Scientist: The target is an orphan protein from Pseudoalteromonas: MFVGHGKYHFAIDPPFLYLELFEGFNKEGVIQFRNAMFLEYQKYPENAIHYAIVNLTHWQLGTADSMEQGRKMFENMAMRGYTNVDYLANGNSIATFYLKKLWQDLPVKVNFFDSTEQYLSQYPERRSLIKQFSEN

The starting design is a 73-residue minibinder: GKKSLQKQLTKEQAELWVEEFKESAGGLDFEVTSKYNPKTDKSTVTIESEEYDDDSDELLYLIMKANDAVFGR

Here is the predicted structure of the unmutated complex.
Amino acid sequence: MFVGHGKYHFAIDPPFLYLELFEGFNKEGVIQFRNAMFLEYQKYPENAIHYAIVNLTHWQLGTADSMEQGRKMFENMAMRGYTNVDYLANGNSIATFYLKKLWQDLPVKVNFFDSTEQYLSQYPERRSLIKQFSEN
Amino acid sequence: GKKSLQKQLTKEQAELWVEEFKESAGGLDFEVTSKYNPKTDKSTVTIESEEYDDDSDELLYLIMKANDAVFGR
Repeated sequence: MFVGHGKYHFAIDPPFLYLELFEGFNKEGVIQFRNAMFLEYQKYPENAIHYAIVNLTHWQLGTADSMEQGRKMFENMAMRGYTNVDYLANGNSIATFYLKKLWQDLPVKVNFFDSTEQYLSQYPERRSLIKQFSEN
Repeated sequence: GKKSLQKQLTKEQAELWVEEFKESAGGLDFEVTSKYNPKTDKSTVTIESEEYDDDSDELLYLIMKANDAVFGR
């Protein structure tokens, strides 16, 4: 039995989920993350959370065997009624390449932004959600 | 000519990551190095290639194989 790898922080302000990913994820880590998010969703009305904002700055992708679990997670997000996912690339080009493959053919509007600062220039009202993990 | 991908790992993780990446890459045009920073107690792994862009299937595969060695436990 393998230990789950991969770390994350998240904050919720419906309809938004803000997520920061860290390190590399293995299959067990993706499963643990999926289960944690499932439990978190139970605290809210159905479809209350359907817009993700995901910071990729520190994400180191995953193991080869984690890919199926990542796709299953995205399929589940689509089935749960997610409408939007905005990725904050912050220079992590290979992550955006990988994520475009994983979202292929799913009915969710997926957008990639070059940086968190570019994103906040367009959506300044989302600053308090996105910046709560930042040190001043 | 192509740009580097950088990763932050422990010293031991970076050594294993680099070893596995090089093994998997074989003769493909990738250079991979690590540099330890004692202030953070972390190593930065840098990947460069003249032939491959940082959004290629080859690079993605090699990253995931190296991740298998470090995070697949």

How does it sit?

Colleague: Mostly on its second helix. Binder L59, L60, I63 and M64 cover a hydrophobic patch around target I94, F97 and Y98, while binder K7 and N67 hydrogen-bond to the target's Q60 loop. All structures and binding effects here are computed, not measured.

Scientist: Binder N67 bonds to the backbone of target Q60 and G62. Is binding predicted to survive N67->F intact?

Colleague: No, it weakens. The ring meets target L61 and I94, and the pose shifts. Losing both hydrogen bonds probably costs more than the ring returns.

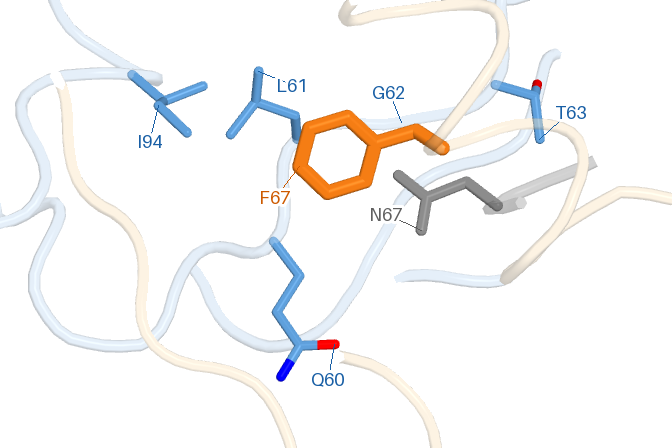
N67->F near target Q60, G62 and I94, with the old side chain gray, the new one orange and target residues blue. Here and below, any dashes link polar atoms that lie close in one sampled model; the text counts only contacts that most of the models share.

Scientist: Binder loop residue D55 rests against target F97. Is predicted binding enhanced by D55->E?

Colleague: No, it is essentially unaltered. Glutamate also reaches target S93, apparently to little effect. The starting design remains the parent.

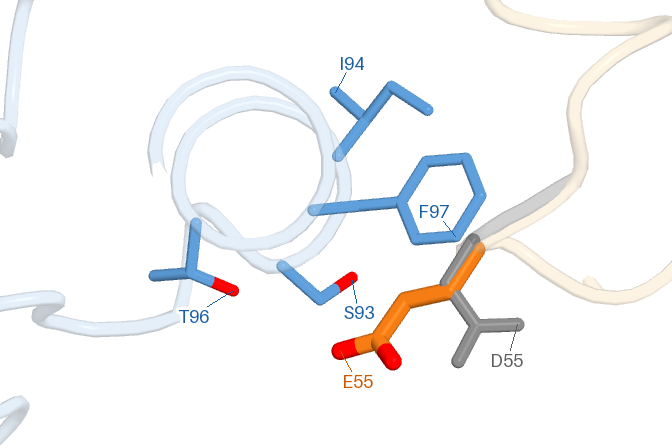
D55->E near target S93 and F97.

Scientist: F71, ending the binder's second helix, touches target H5 and G24. Is F71->Q expected to bind less well than the parent?

Colleague: No, far better binding is predicted, and this becomes the parent. Glutamine keeps G24 and bonds to the target's Q60 backbone. The pose shifts, bringing binder L5 against target S93 and F97 and pairing binder Q6 with S93, backbone to backbone. N67->F shifts similarly, so the new polar anchor probably matters too.

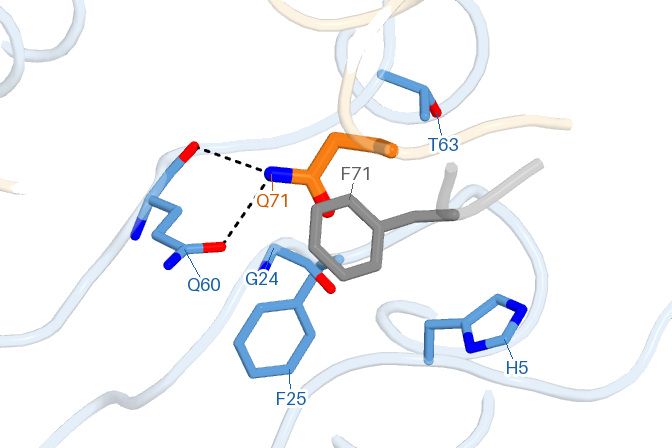
F71->Q near target H5, G24 and Q60.

Scientist: Q6, in the binder's first strand, now makes backbone bonds with target S93 and I94. Would Q6->M be considered affinity-maturing?

Colleague: No, it sharply erodes predicted affinity. Methionine lies against target Q60 instead, and binder L5 loses its hydrophobic contacts. The greasier side chain seems to pull the strand out of place.

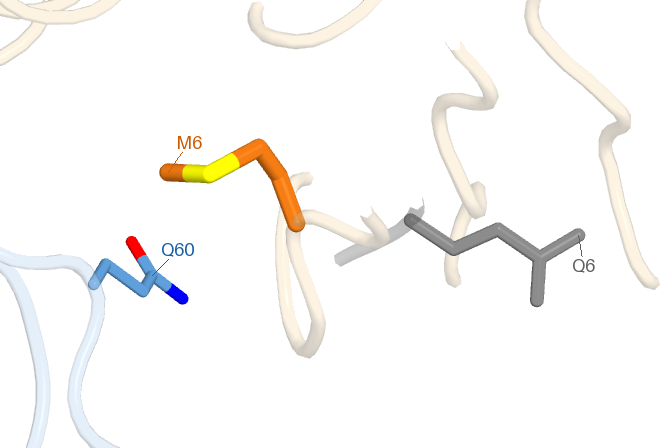
Q6->M near target Q60, with the old binder laid onto the new pose.

Scientist: Binder Q71 touches target G24 and bonds to the Q60 backbone. Is binding expected to survive Q71->E intact?

Colleague: No, it weakens greatly. Glutamate bonds to the target's G24 backbone instead, and the pose slips back toward the original, losing binder L5's contacts. Like phenylalanine, it lacks a side-chain hydrogen-bond donor, which may be what holds Q60.

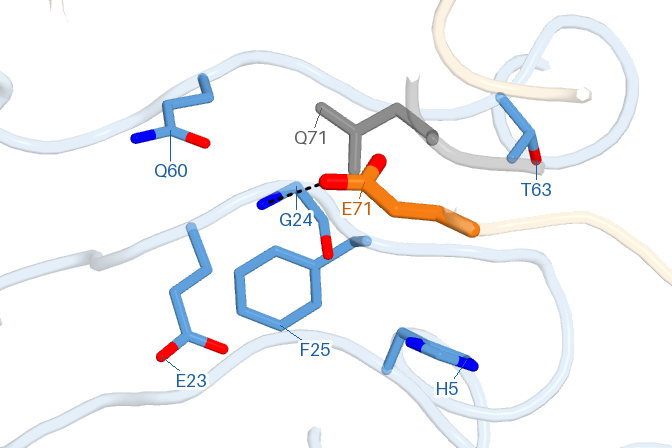
Q71->E near target H5, G24 and Q60.

Scientist: Binder L60, on the second helix, touches target M67, Y98 and K101. Does L60->F enhance predicted binding?

Colleague: No, it diminishes it. The ring keeps those neighbors and adds target F97, so the contacts don't explain the loss. Leucine may simply fit better.

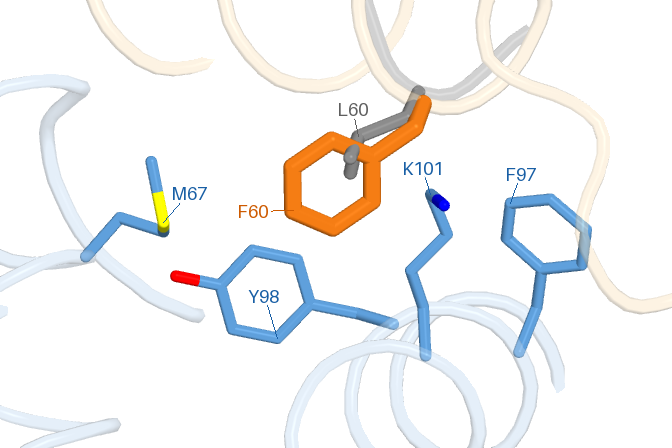
L60->F among target M67, F97, Y98 and K101.

Scientist: In this parent, binder N67 bonds to the target's G62 backbone. Is N67->S predicted to bind less well?

Colleague: No, better binding is predicted, and the mutation is carried forward. Serine keeps that bond, although binder Q71 loses its bond to the Q60 backbone. Given the phenylalanine result, a small polar residue seems to suit this spot.

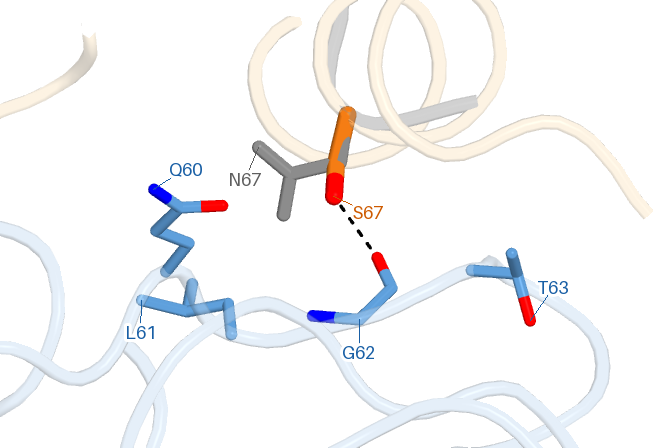
N67->S near target Q60 and G62.

Scientist: D57, on the binder's second helix, forms a salt bridge with target K101. Would D57->W count as affinity-maturing?

Colleague: No, predicted affinity falls steeply, and the binder cannot be placed reliably. Losing the charge pair, adding bulk, or both could be responsible.

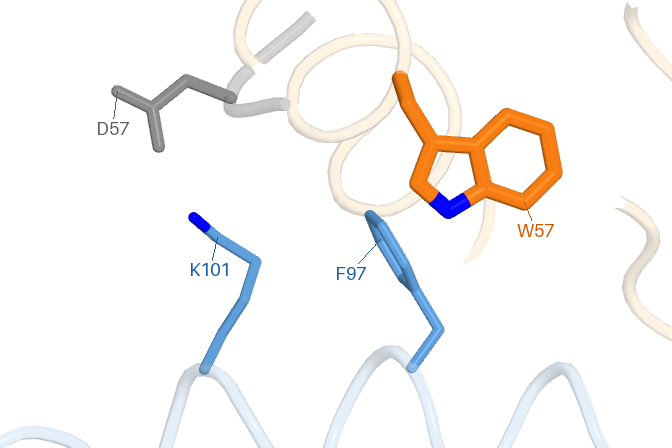
D57->W near target F97 and K101, with the variant laid onto the earlier design's pose.

Scientist: L9, in the binder's first strand, leans on target Q60. Does predicted binding come through L9->F intact?

Colleague: No, it weakens. The ring only grazes Q60, and binder K7 and Q71 lose their hydrogen bonds to it, though K7 gains one to the target's W59 backbone. The larger hydrophobe probably unsettles this polar cluster.

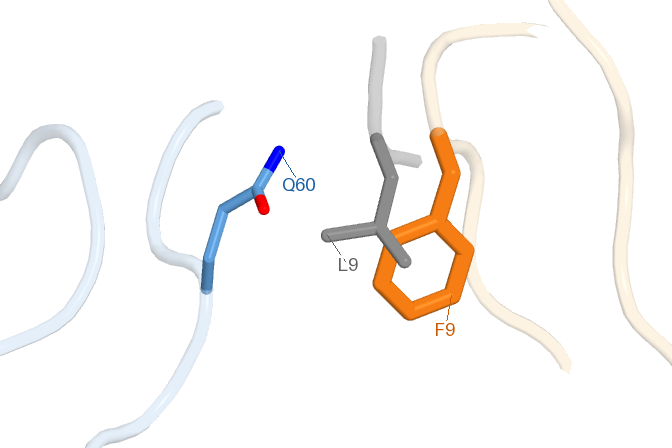
L9->F beside target Q60.

Scientist: On that strand, K7 bonds to the target's Q60 backbone and touches I94, while Q8 brushes Q60. Is predicted binding enhanced by K7->N/Q8->E?

Colleague: Yes, enhanced, making this the parent. N7 keeps I94 and bonds to target N92 and the W59 backbone, while E8 skims target H58 and Q60. Bridging two target loops may help, but neither mutation can be credited alone.

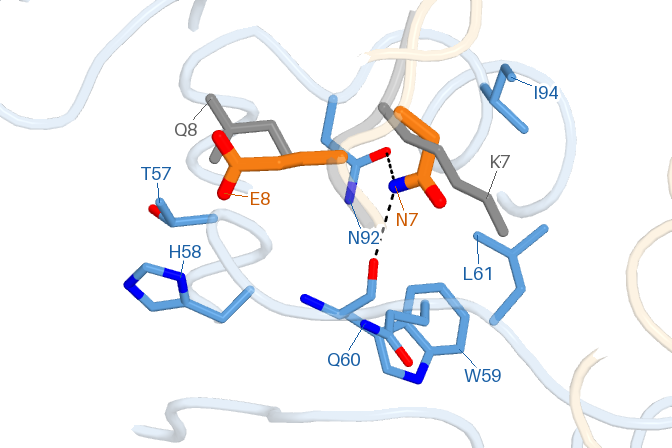
K7->N/Q8->E near target H58, W59, Q60, N92 and I94.

Scientist: Binder L9 still contacts target Q60, and G72, in the binder's tail, grazes target T63. Would L9->H/G72->A be expected to bind less well?

Colleague: No, comparable binding is expected, and the parent stays. Both positions keep their contacts. Binder N7 loses its two hydrogen bonds, so those may be dispensable, or their loss is somehow offset.

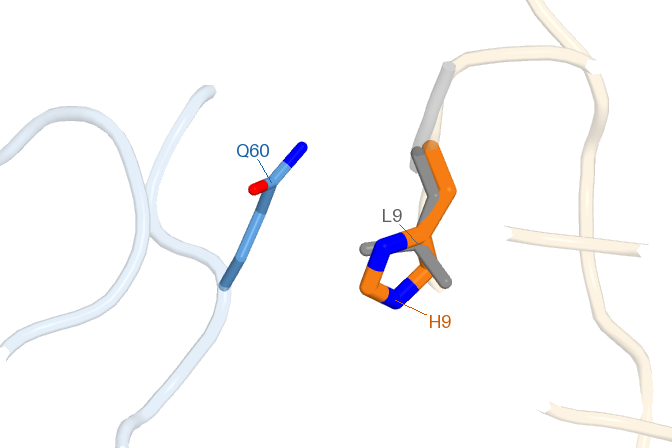
L9->H beside target Q60.

Scientist: L59, on the binder's second helix, lies against target F97. Would L59->F be considered affinity-maturing?

Colleague: No, it erodes predicted affinity. Phenylalanine touches the same residue, and the contacts offer no explanation.

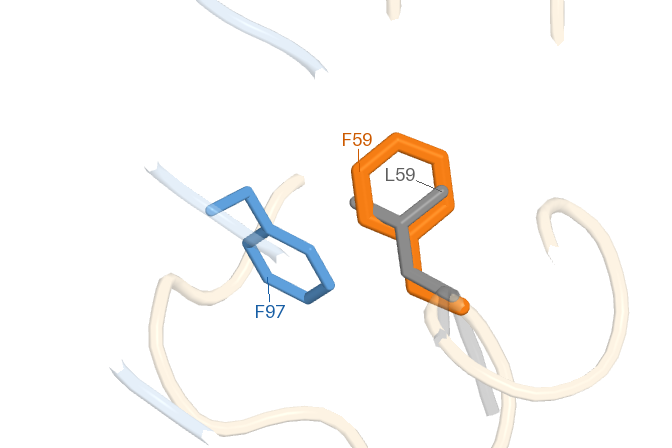
L59->F beside target F97.

Scientist: Binder Q6 still pairs with the backbone at target S93 and I94. Is binding predicted to survive Q6->S intact?

Colleague: Yes, intact, though no better, so the parent stays. Serine preserves the backbone bonds, which suggests that they matter more than glutamine's side chain.

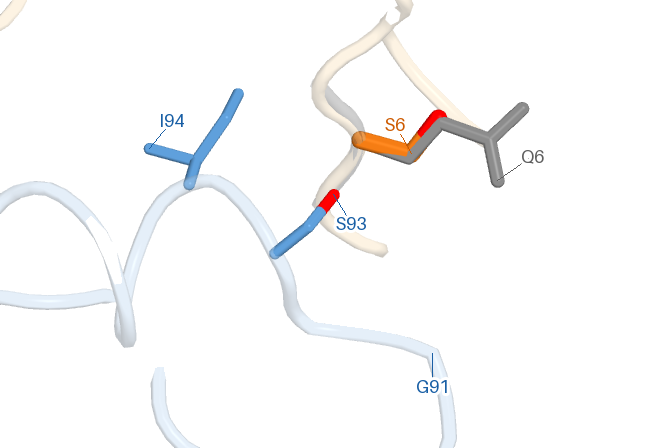
Q6->S near target S93 and I94.

Scientist: M64, on the binder's second helix, touches target M67 and Y98. Does M64->W enhance predicted binding?

Colleague: No, it is diminished. Tryptophan keeps M67 but loses Y98, and binder N7 lets go of target W59. A rigid ring probably fits less well than flexible methionine.

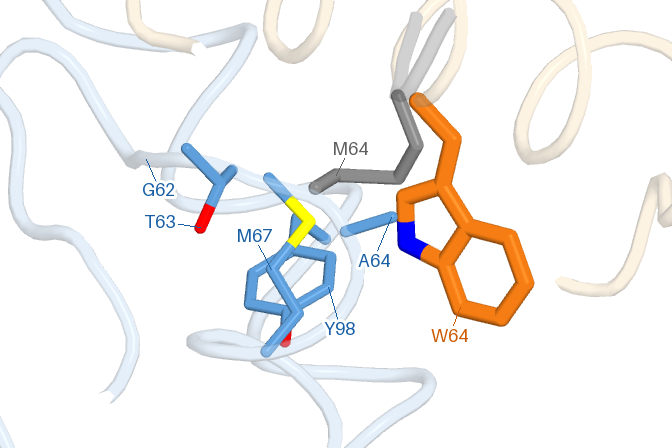
M64->W near target M67 and Y98.

Scientist: The binder's terminal R73 forms a salt bridge with target D65. Is R73->K predicted to bind less well than the parent?

Colleague: No, it is predicted to bind about as well, and the parent is kept. Lysine trades the bridge for contact with target F2, suggesting that this charge pair contributes little.

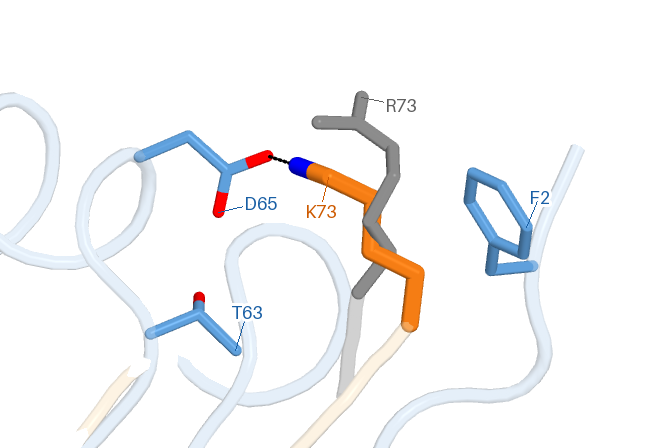
R73->K near target F2 and D65.

Scientist: Take binder Q6 again, with its backbone bonds to target S93 and I94. Would Q6->Y count as affinity-maturing?

Colleague: No, it severely erodes predicted affinity. Tyrosine moves to target T57 and N92, binder S4 takes over the pairing with S93, and binder L5 loses S93 and F97. As with methionine, a large, more hydrophobic side chain appears to displace the strand.

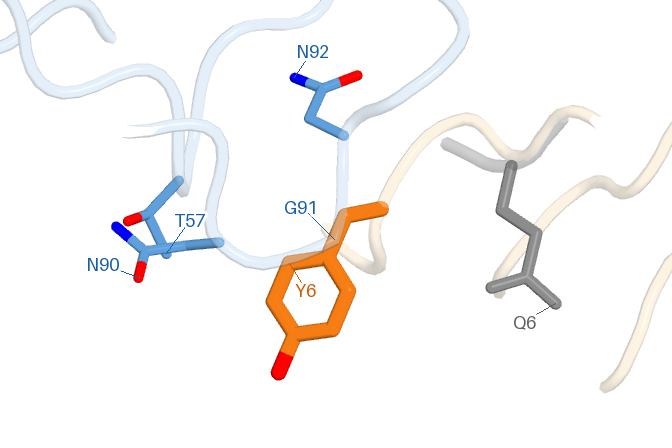
Q6->Y near target T57 and N92, with the old binder laid onto the new pose.

Scientist: Which design is best overall?

Colleague: The one carrying K7->N/Q8->E/N67->S/F71->Q, predicted to bind far better than the start, with a confidently modelled interface: GKKSLQNELTKEQAELWVEEFKESAGGLDFEVTSKYNPKTDKSTVTIESEEYDDDSDELLYLIMKASDAVQGR

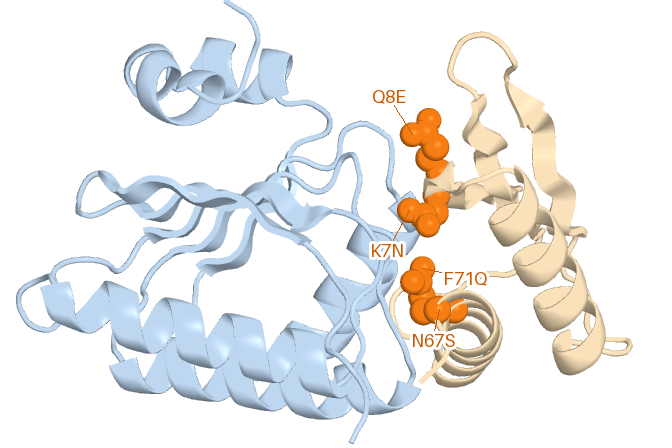
The final complex, with the target pale blue, the binder pale orange and side chains that differ from the start as orange spheres.

Scientist: So what does this target want from a binder?

Colleague: The predictions favor a hydrophobic center with polar anchors around it. Binder L5, L59, L60, I63 and M64 cover target M67, I94, F97 and Y98, helped by binder W17, I47 and Y52. Positions 59, 60 and 64 do better with their leucines and methionine than with the aromatics tried.

Along the target's Q60 to G62 loop, the predictions favor a small hydrogen-bonding residue at binder position 67, neutral glutamine at 71, and the N7/E8 pair. Binder position 6 takes glutamine or serine, preserving backbone pairing with target S93 and I94, and binder D57 is best left facing target K101. The binder's tail looks more forgiving.

They argue against glutamate at 71, methionine at 6, and added bulk: every mutation to phenylalanine, tyrosine or tryptophan here lowers predicted binding.